# Reading a helical interface, side chain by side chain

How does a small protein grip a surface that mixes greasy side chains with charged ones? This site set methionine, isoleucine and tyrosine beside several glutamates, so a binder had to cover nonpolar patches without stranding charges away from water. The target was an Fe-S cluster protein from Candidatus Magasanikbacteria, possibly a single domain of it.

Target sequence: MYKNMQDVDIEQMYKEAILELNRNPLNKKVLPYFSFELFSSNPSCGDECTIQVQLDRDGNIGDIGHQSKGCAISQAAISLITEEVKNQNIQDVKKITKEKMLELLGIPITHTRLKCALLGWSILQKFPE

Starting minibinder, 63 residues: RELFEIVLNIKWTEKNAPLVIAIVYALIKSGEKEEARELLEKMKKGGRRFRIYYRIFARMAER

Predicted starting complex, target first:
Amino acid sequence: MYKNMQDVDIEQMYKEAILELNRNPLNKKVLPYFSFELFSSNPSCGDECTIQVQLDRDGNIGDIGHQSKGCAISQAAISLITEEVKNQNIQDVKKITKEKMLELLGIPITHTRLKCALLGWSILQKFPE
Amino acid sequence: RELFEIVLNIKWTEKNAPLVIAIVYALIKSGEKEEARELLEKMKKGGRRFRIYYRIFARMAER
């Protein structure tokens, strides 16, 4: 059983991971071939994201790429959610909840930052099928 | 208190992942190279959340 009483700063670890994902994102690339591409934006903070998905014959996400701009939270969240869904079946990605997306970030997200945290997740909800 | 041994000997689940990942991070930062390598290998072979954080921790180690 592990607890914070041992000087482990869980929130600090997740903040450092967010900073690392901004410096070195996951899946931030242009796919040369893809099955579909979707775009969304958050006009209130200027975040933008395009997600490209390559499906295999079984409907599994074989590769995924994004081209995104925005705040540190949105950039980290997009990296996390695209890696989360890689190799999952496209029919299962809409089952990922808002709570799961926030759990991946690992830090408290204020309601003013919720749109940043959920931009990439919201694109998944638009996936075909 | 041997956090390394405790973390190695518990089952890593989705419920305890945030805590386990943070403890692994703390142990890696404490400078225990061989223990860090062993934990990273377990993360690499674990569930999806653990594999994601393996990729993040490996990038941090390159600096």

In the starting model, the binder's second helix lay against target Val8, Ile10, Met13 and Tyr14, while its fourth helix reached from target Glu20 to Glu84. All structures and binding outcomes here were computed, and none was measured. A script chose the mutations, all in the binder, and each variant was compared with the parent sequence, meaning the best design up to that point.

## 1. L3T+F57Y

L3T+F57Y improved predicted affinity for the target. Binder Phe57 had rested against target Met13. Tyrosine kept that contact, reached Ala17 and hydrogen-bonded to the Met13 backbone. Meanwhile, Thr3 gave up leucine's contact with target Tyr2 and only grazed Asn4 and Met5. The added hydroxyl at 57 was a plausible source of the gain, though neither mutation was tested alone. Both were carried forward.

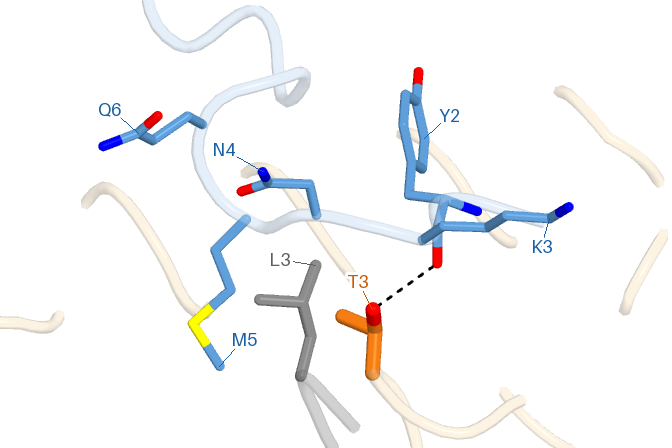
L3T near target Tyr2, Asn4 and Met5, with the old side chain gray, the new one orange and target residues blue. In every panel, a dashed line is a polar contact in that particular model; some don't hold up in repeat predictions, and the text doesn't count them.

## 2. P18F+R55K

With P18F+R55K in place, the binder appeared to fall far below the parent sequence in modelled affinity. Lys55 preserved arginine's salt bridge to target Glu83, and Phe18 added target Tyr14 to proline's Ile10 contact. However, binder Ala22 lost Ile10 and Met13, suggesting that the bulky ring displaced its own helix. The parent stayed.

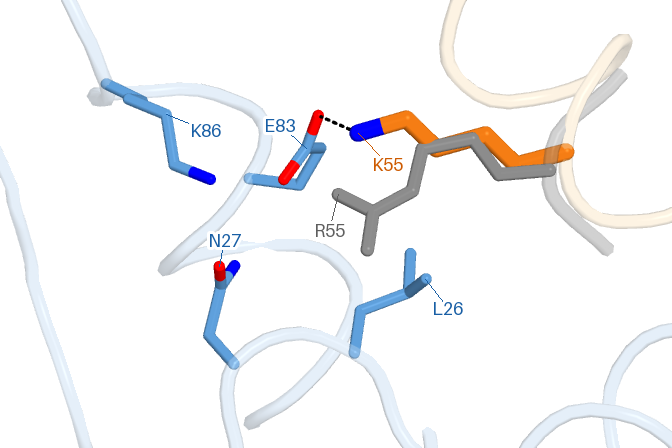
R55K beside target Leu26, Glu83 and Lys86.

## 3. R48S+I56V

Given R48S+I56V, the binder's hold was predicted to loosen. Binder Arg48 had hydrogen-bonded to the backbone of target Glu84 and Lys86, whereas the short serine bonded only to Glu84. Val56 still touched target Ala17, Glu20 and Leu21, but with one carbon fewer. Either shortening could have been costly, and neither was kept.

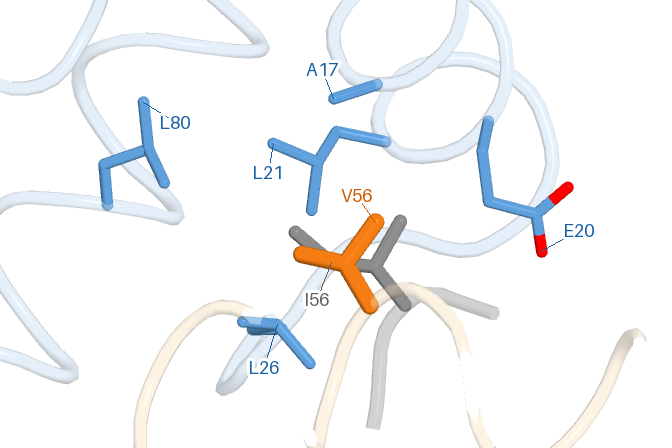
I56V among target Ala17, Glu20 and Leu21.

## 4. R48Y+R59L

R48Y+R59L left predicted affinity greatly diminished. No reliable binding arrangement emerged, so the new contacts could not be read. In the parent sequence, binder Arg48 had bonded to the target backbone at Glu84 and Lys86, and Arg59 to target Asn24. Removing both of these long hydrogen-bond donors may have unmoored the fourth helix. The pair was dropped.

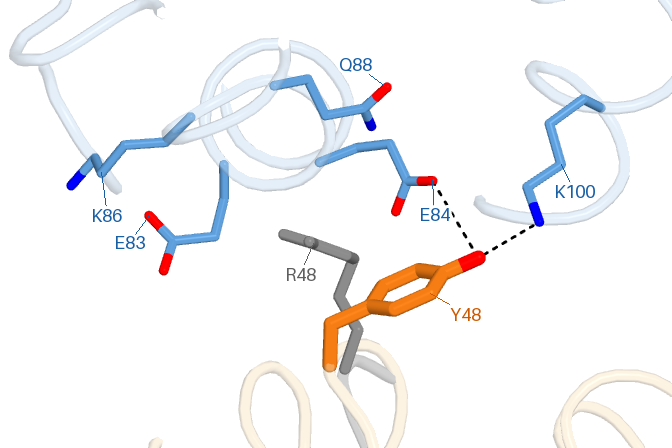
R48Y with target Glu84, Lys86 and Gln88.

## 5. L19E+Y53L

L19E+Y53L weakened computed affinity, and the binder shifted on the target. Tyr53 had covered target Met13, Tyr14 and Ala17, but leucine found no consistent partner. Glu19 still touched target Met5, now offering a charged side chain to a greasy one. Both changes plausibly eroded the nonpolar interface, and both were discarded.

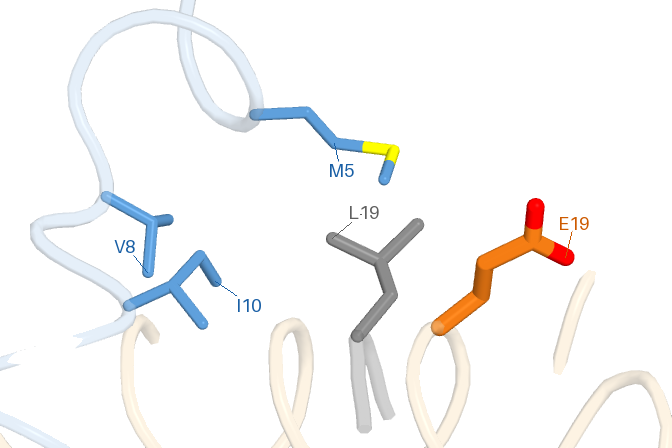
L19E near target Met5, Val8 and Ile10.

## 6. R55Q+I56V

Carrying R55Q+I56V, the binder was predicted to underperform the parent sequence. Gln55 stayed against target Leu26 but reduced the Glu83 salt bridge to a hydrogen bond. Val56 kept isoleucine's partners, while binder Met60 lost target Glu16 and Glu20. Valine had now appeared in two setbacks, though never alone. The parent stood.

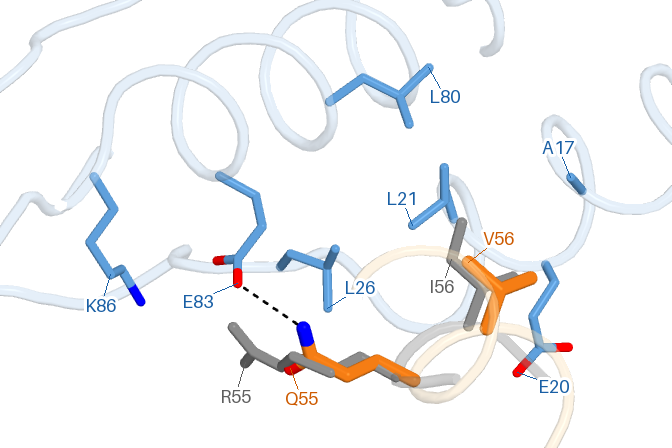
R55Q and I56V with target Ala17, Glu20, Leu21, Leu26 and Glu83.

## 7. A26W+Y53F

With A26W+Y53F present, the modelled grip held about steady. Phe53 covered target Met13, Tyr14 and Ala17 just as tyrosine had, suggesting that the ring mattered more than the hydroxyl. Trp26 reached target Val8, which alanine had not, but binder Ile6 and Leu19 lost target Met5. Gains and losses may have cancelled, and the variant was not adopted.

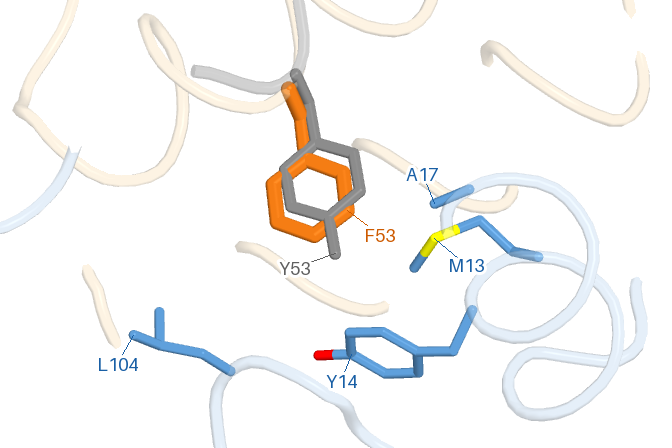
Y53F against target Met13, Tyr14 and Ala17.

## 8. A22M+R48K

For A22M+R48K, predicted affinity dropped far below that of the parent sequence. Lys48 reproduced arginine's backbone hydrogen bonds to target Glu84 and Lys86. Met22, however, kept target Ile10 and lost Met13, while binder Pro18 and Ile23 lost Ile10 and Val8, respectively. A long side chain probably crowded a space that suited alanine. Neither mutation survived.

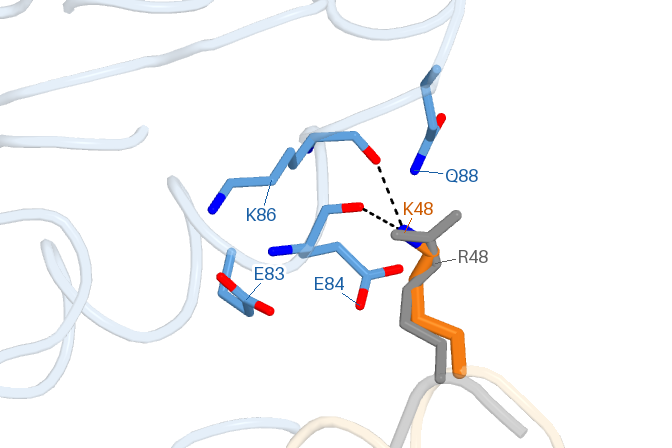
R48K beside target Glu84 and Lys86.

## 9. R1P+T3L

R1P+T3L greatly improved predicted affinity. Where Thr3 had only brushed target Asn4 and Met5, the restored leucine nestled against both and reached Val8, as suited a larger nonpolar side chain. Neither arginine nor proline at binder position 1 made lasting contact, so any contribution there was presumably indirect, perhaps through the start of the first helix. This variant became the parent sequence, with Tyr57 retained.

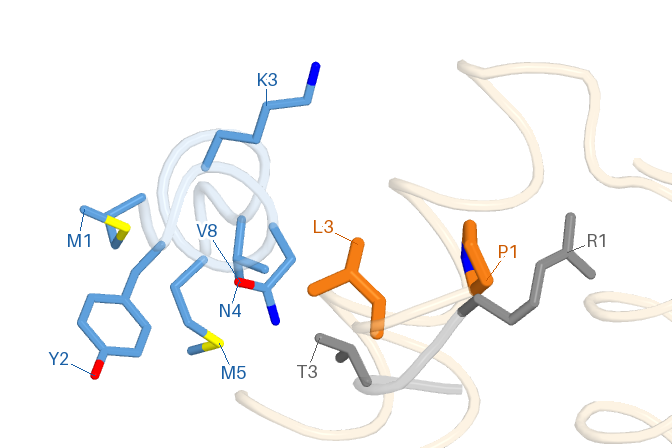
R1P and T3L near target Asn4, Met5 and Val8.

## 10. P18E+Y53W

With P18E+Y53W in place, the binder appeared to trail its new parent in computed affinity. Glu18 replaced proline's packing against target Tyr14 with a hydrogen bond, and Trp53 kept target Met13, Tyr14 and Ala17. Yet binder Leu3, Ile6 and Ala22 lost target Val8, Met5 and Ile10, respectively. The added charge or bulk may have unsettled this nonpolar patch, and the pair was set aside.

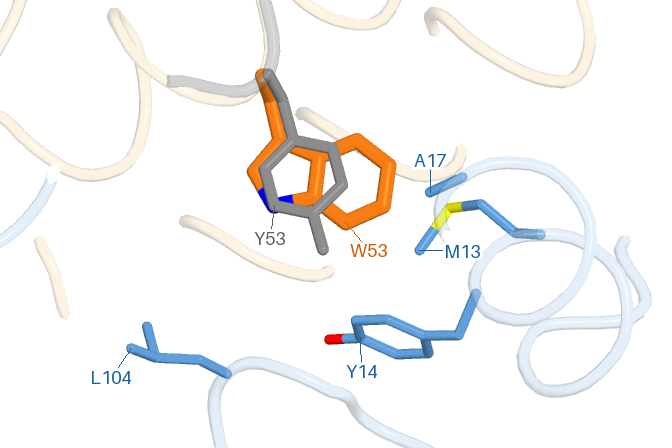
Y53W beside target Met13, Tyr14 and Ala17.

## 11. L3R+A22K

Given L3R+A22K, the predicted hold loosened sharply, and the binder moved. Arg3 retained only Met5 of leucine's target partners. Lys22 kept target Ile10 and Met13 and added Met5, but brought a positive charge among greasy side chains. Neither new charge formed a salt bridge to offset the likely cost of shedding water. The parent remained.

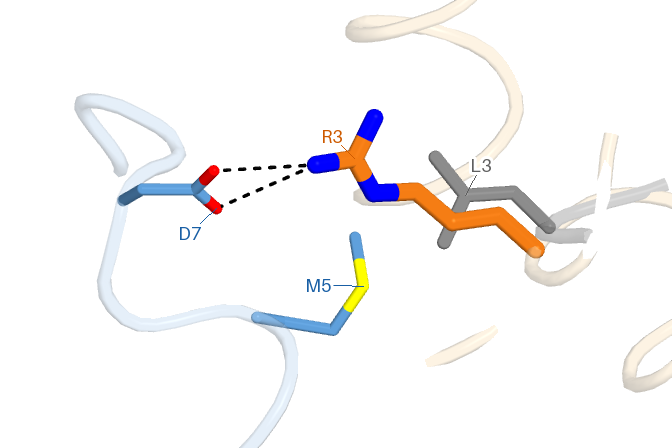
L3R near target Met5 and Asp7, with the old binder laid onto the new pose.

## 12. R49E+I52Q

R49E+I52Q left computed affinity severely diminished, with no dependable model of the complex. Binder Arg49 had sat near target Lys100, so reversing its charge might have relieved repulsion, but target Glu103 was also nearby. Ile52 had leaned against target Glu83, and glutamine made that position polar. Without a trustworthy structure the cause stayed open, and neither mutation was retained.

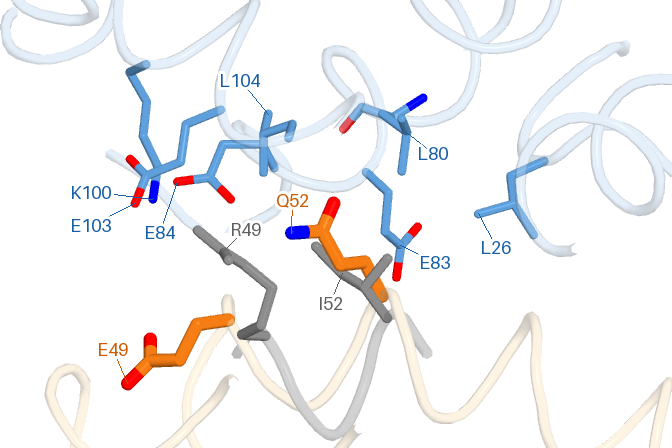
R49E and I52Q with target Glu83, Glu84, Lys100 and Glu103.

## 13. E2N+A22L

E2N+A22L weakened predicted affinity. Binder Glu2 had only skimmed target Asn4, and asparagine made no stable contact. Leu22 kept target Met13 but exchanged Ile10 for Val8 and Asp9, while the binder's first helix lost contacts with target Asn4, Met5 and Val8. Even a nonpolar replacement seemed too large at 22. The parent was kept.

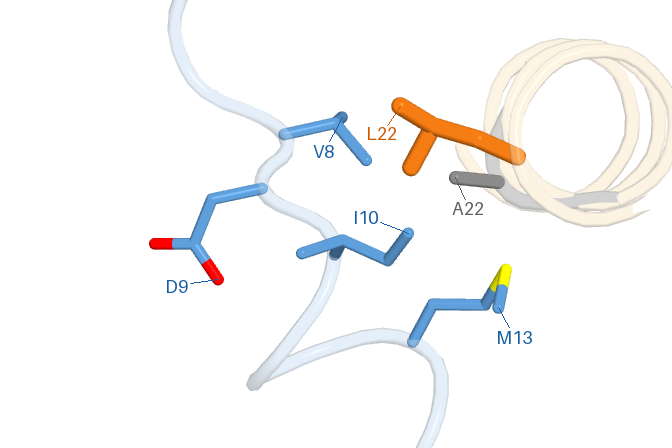
A22L among target Val8, Asp9, Ile10 and Met13.

## 14. L3P+Y57I

Bearing L3P+Y57I, the binder was expected to underperform the parent sequence. Pro3 touched target Tyr2 in place of Asn4, Met5 and Val8. Ile57 scarcely reached target Met13 and, lacking a hydroxyl, gave up tyrosine's hydrogen bonds to the Met13 and Ala17 backbone. Either loss could have explained the decline, and both mutations were rejected.

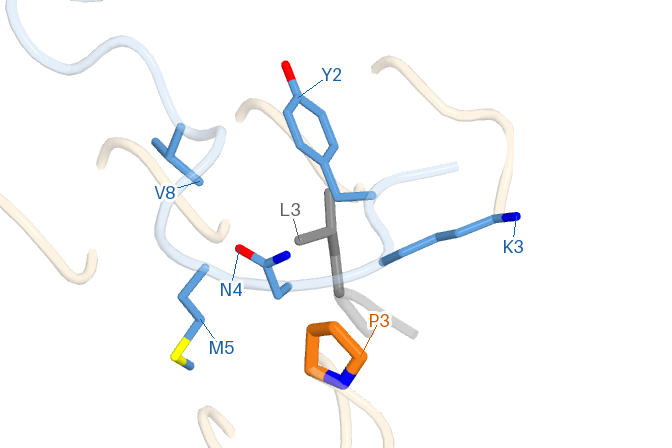
L3P near target Tyr2, Asn4, Met5 and Val8.

## 15. A22F+Y57F

With A22F+Y57F present, the modelled grip slackened greatly, and the binder changed position. Phe22 added target Asp9 to Ile10 and Met13, but binder Leu3 lost target Asn4 and Val8, again suggesting crowding. Phe57 still touched target Met13, without the backbone hydrogen bonds or the Ala17 contact. The parent sequence was unchanged.

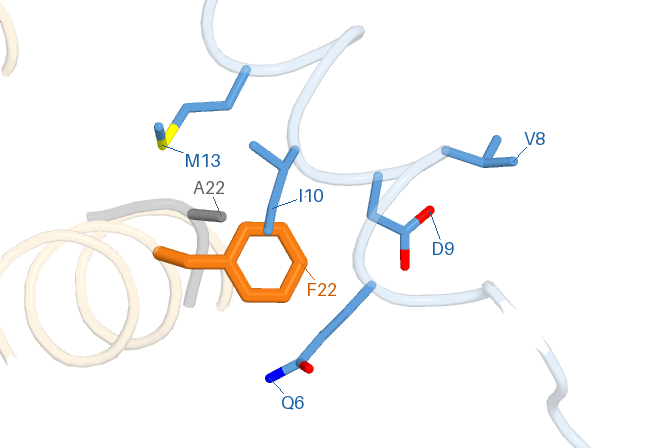
A22F among target Val8, Asp9, Ile10 and Met13.

## 16. I6M+Y25E

For I6M+Y25E, predicted affinity fell steeply. Binder Met6 touched target Met5, as isoleucine had. Tyr25 had spread across target Gln12, Met13 and Glu16, whereas glutamate lost Gln12 and put its negative charge next to Glu16. That repulsion was the likelier culprit, despite a new salt bridge from binder Lys29 to the same target glutamate. Neither mutation went forward.

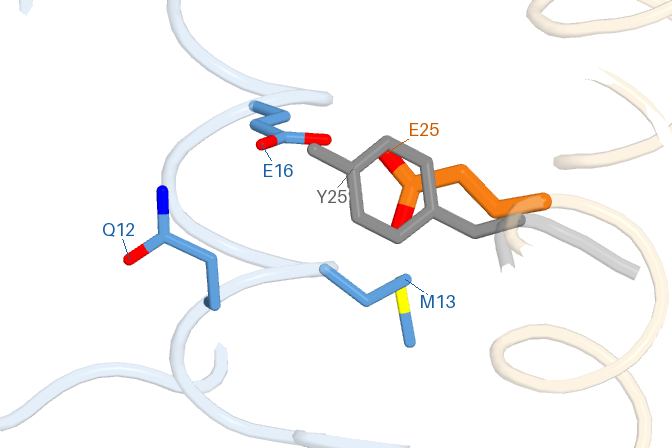
Y25E beside target Gln12, Met13 and Glu16.

## 17. P18N+R48Y

P18N+R48Y greatly weakened computed affinity. Binder Asn18 gained contact with target Ile10 and a hydrogen bond to Tyr14. Tyr48 still lay against target Glu84 but lost arginine's bonds to the Glu84 and Lys86 backbone. A rigid ring was probably a poor substitute for a flexible donor, although position 18 could have shared the blame. The pair was not kept.

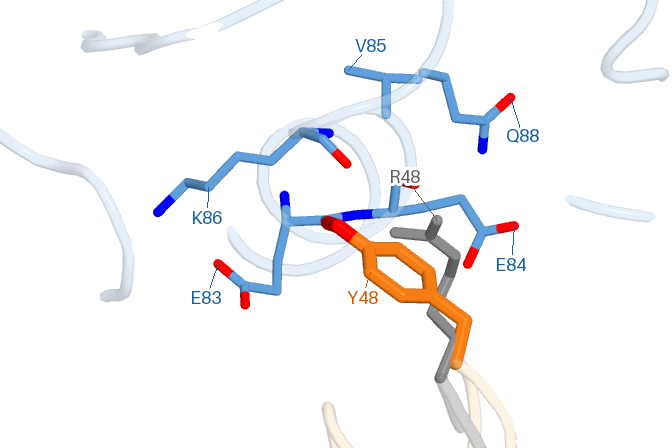
R48Y beside target Glu84, Lys86 and Gln88.

## What this target asks of a binder

The best design was variant 9, predicted to bind far better than the start, with a confidently modelled interface. Because Leu3 had been restored, its only net mutations were R1P+F57Y.

Final sequence: PELFEIVLNIKWTEKNAPLVIAIVYALIKSGEKEEARELLEKMKKGGRRFRIYYRIYARMAER

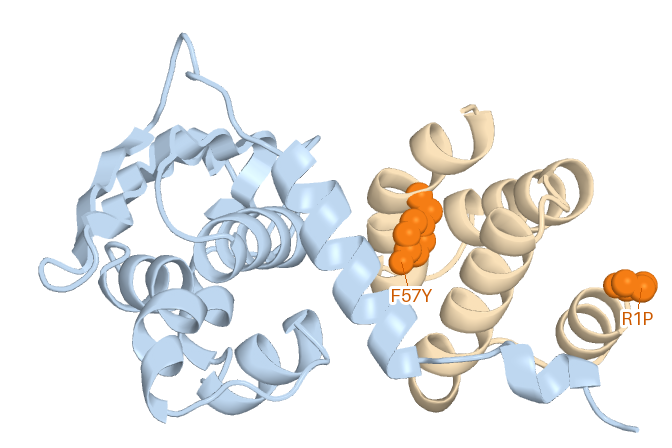
The final complex, with the target pale blue, the binder pale orange and side chains that differ from the start as orange spheres.

Since mutations came in pairs, each preference was an inference. The predictions favored nonpolar binder residues around target Met5, Val8 and Ile10: leucine at 3 and 19, isoleucine at 6 and 23, and a small alanine at 22. Along the target helix from Gln12 to Leu21, they favored Pro18, Tyr25, an aromatic ring at 53, Ile56, and a tyrosine at 57 able to bond to the backbone. At the polar edge, they favored Arg48 for the target's Glu84 and Lys86 backbone and Arg55 for Glu83, with Ile52 alongside.

They disfavored anything tried that was larger than alanine at 22, charges in the greasy patch, an acid facing target Glu16, and the loss of hydrogen-bond donors at 48 and 57. Above all, they favored keeping the nonpolar contacts seated together, since a new contact in one place often came with losses elsewhere.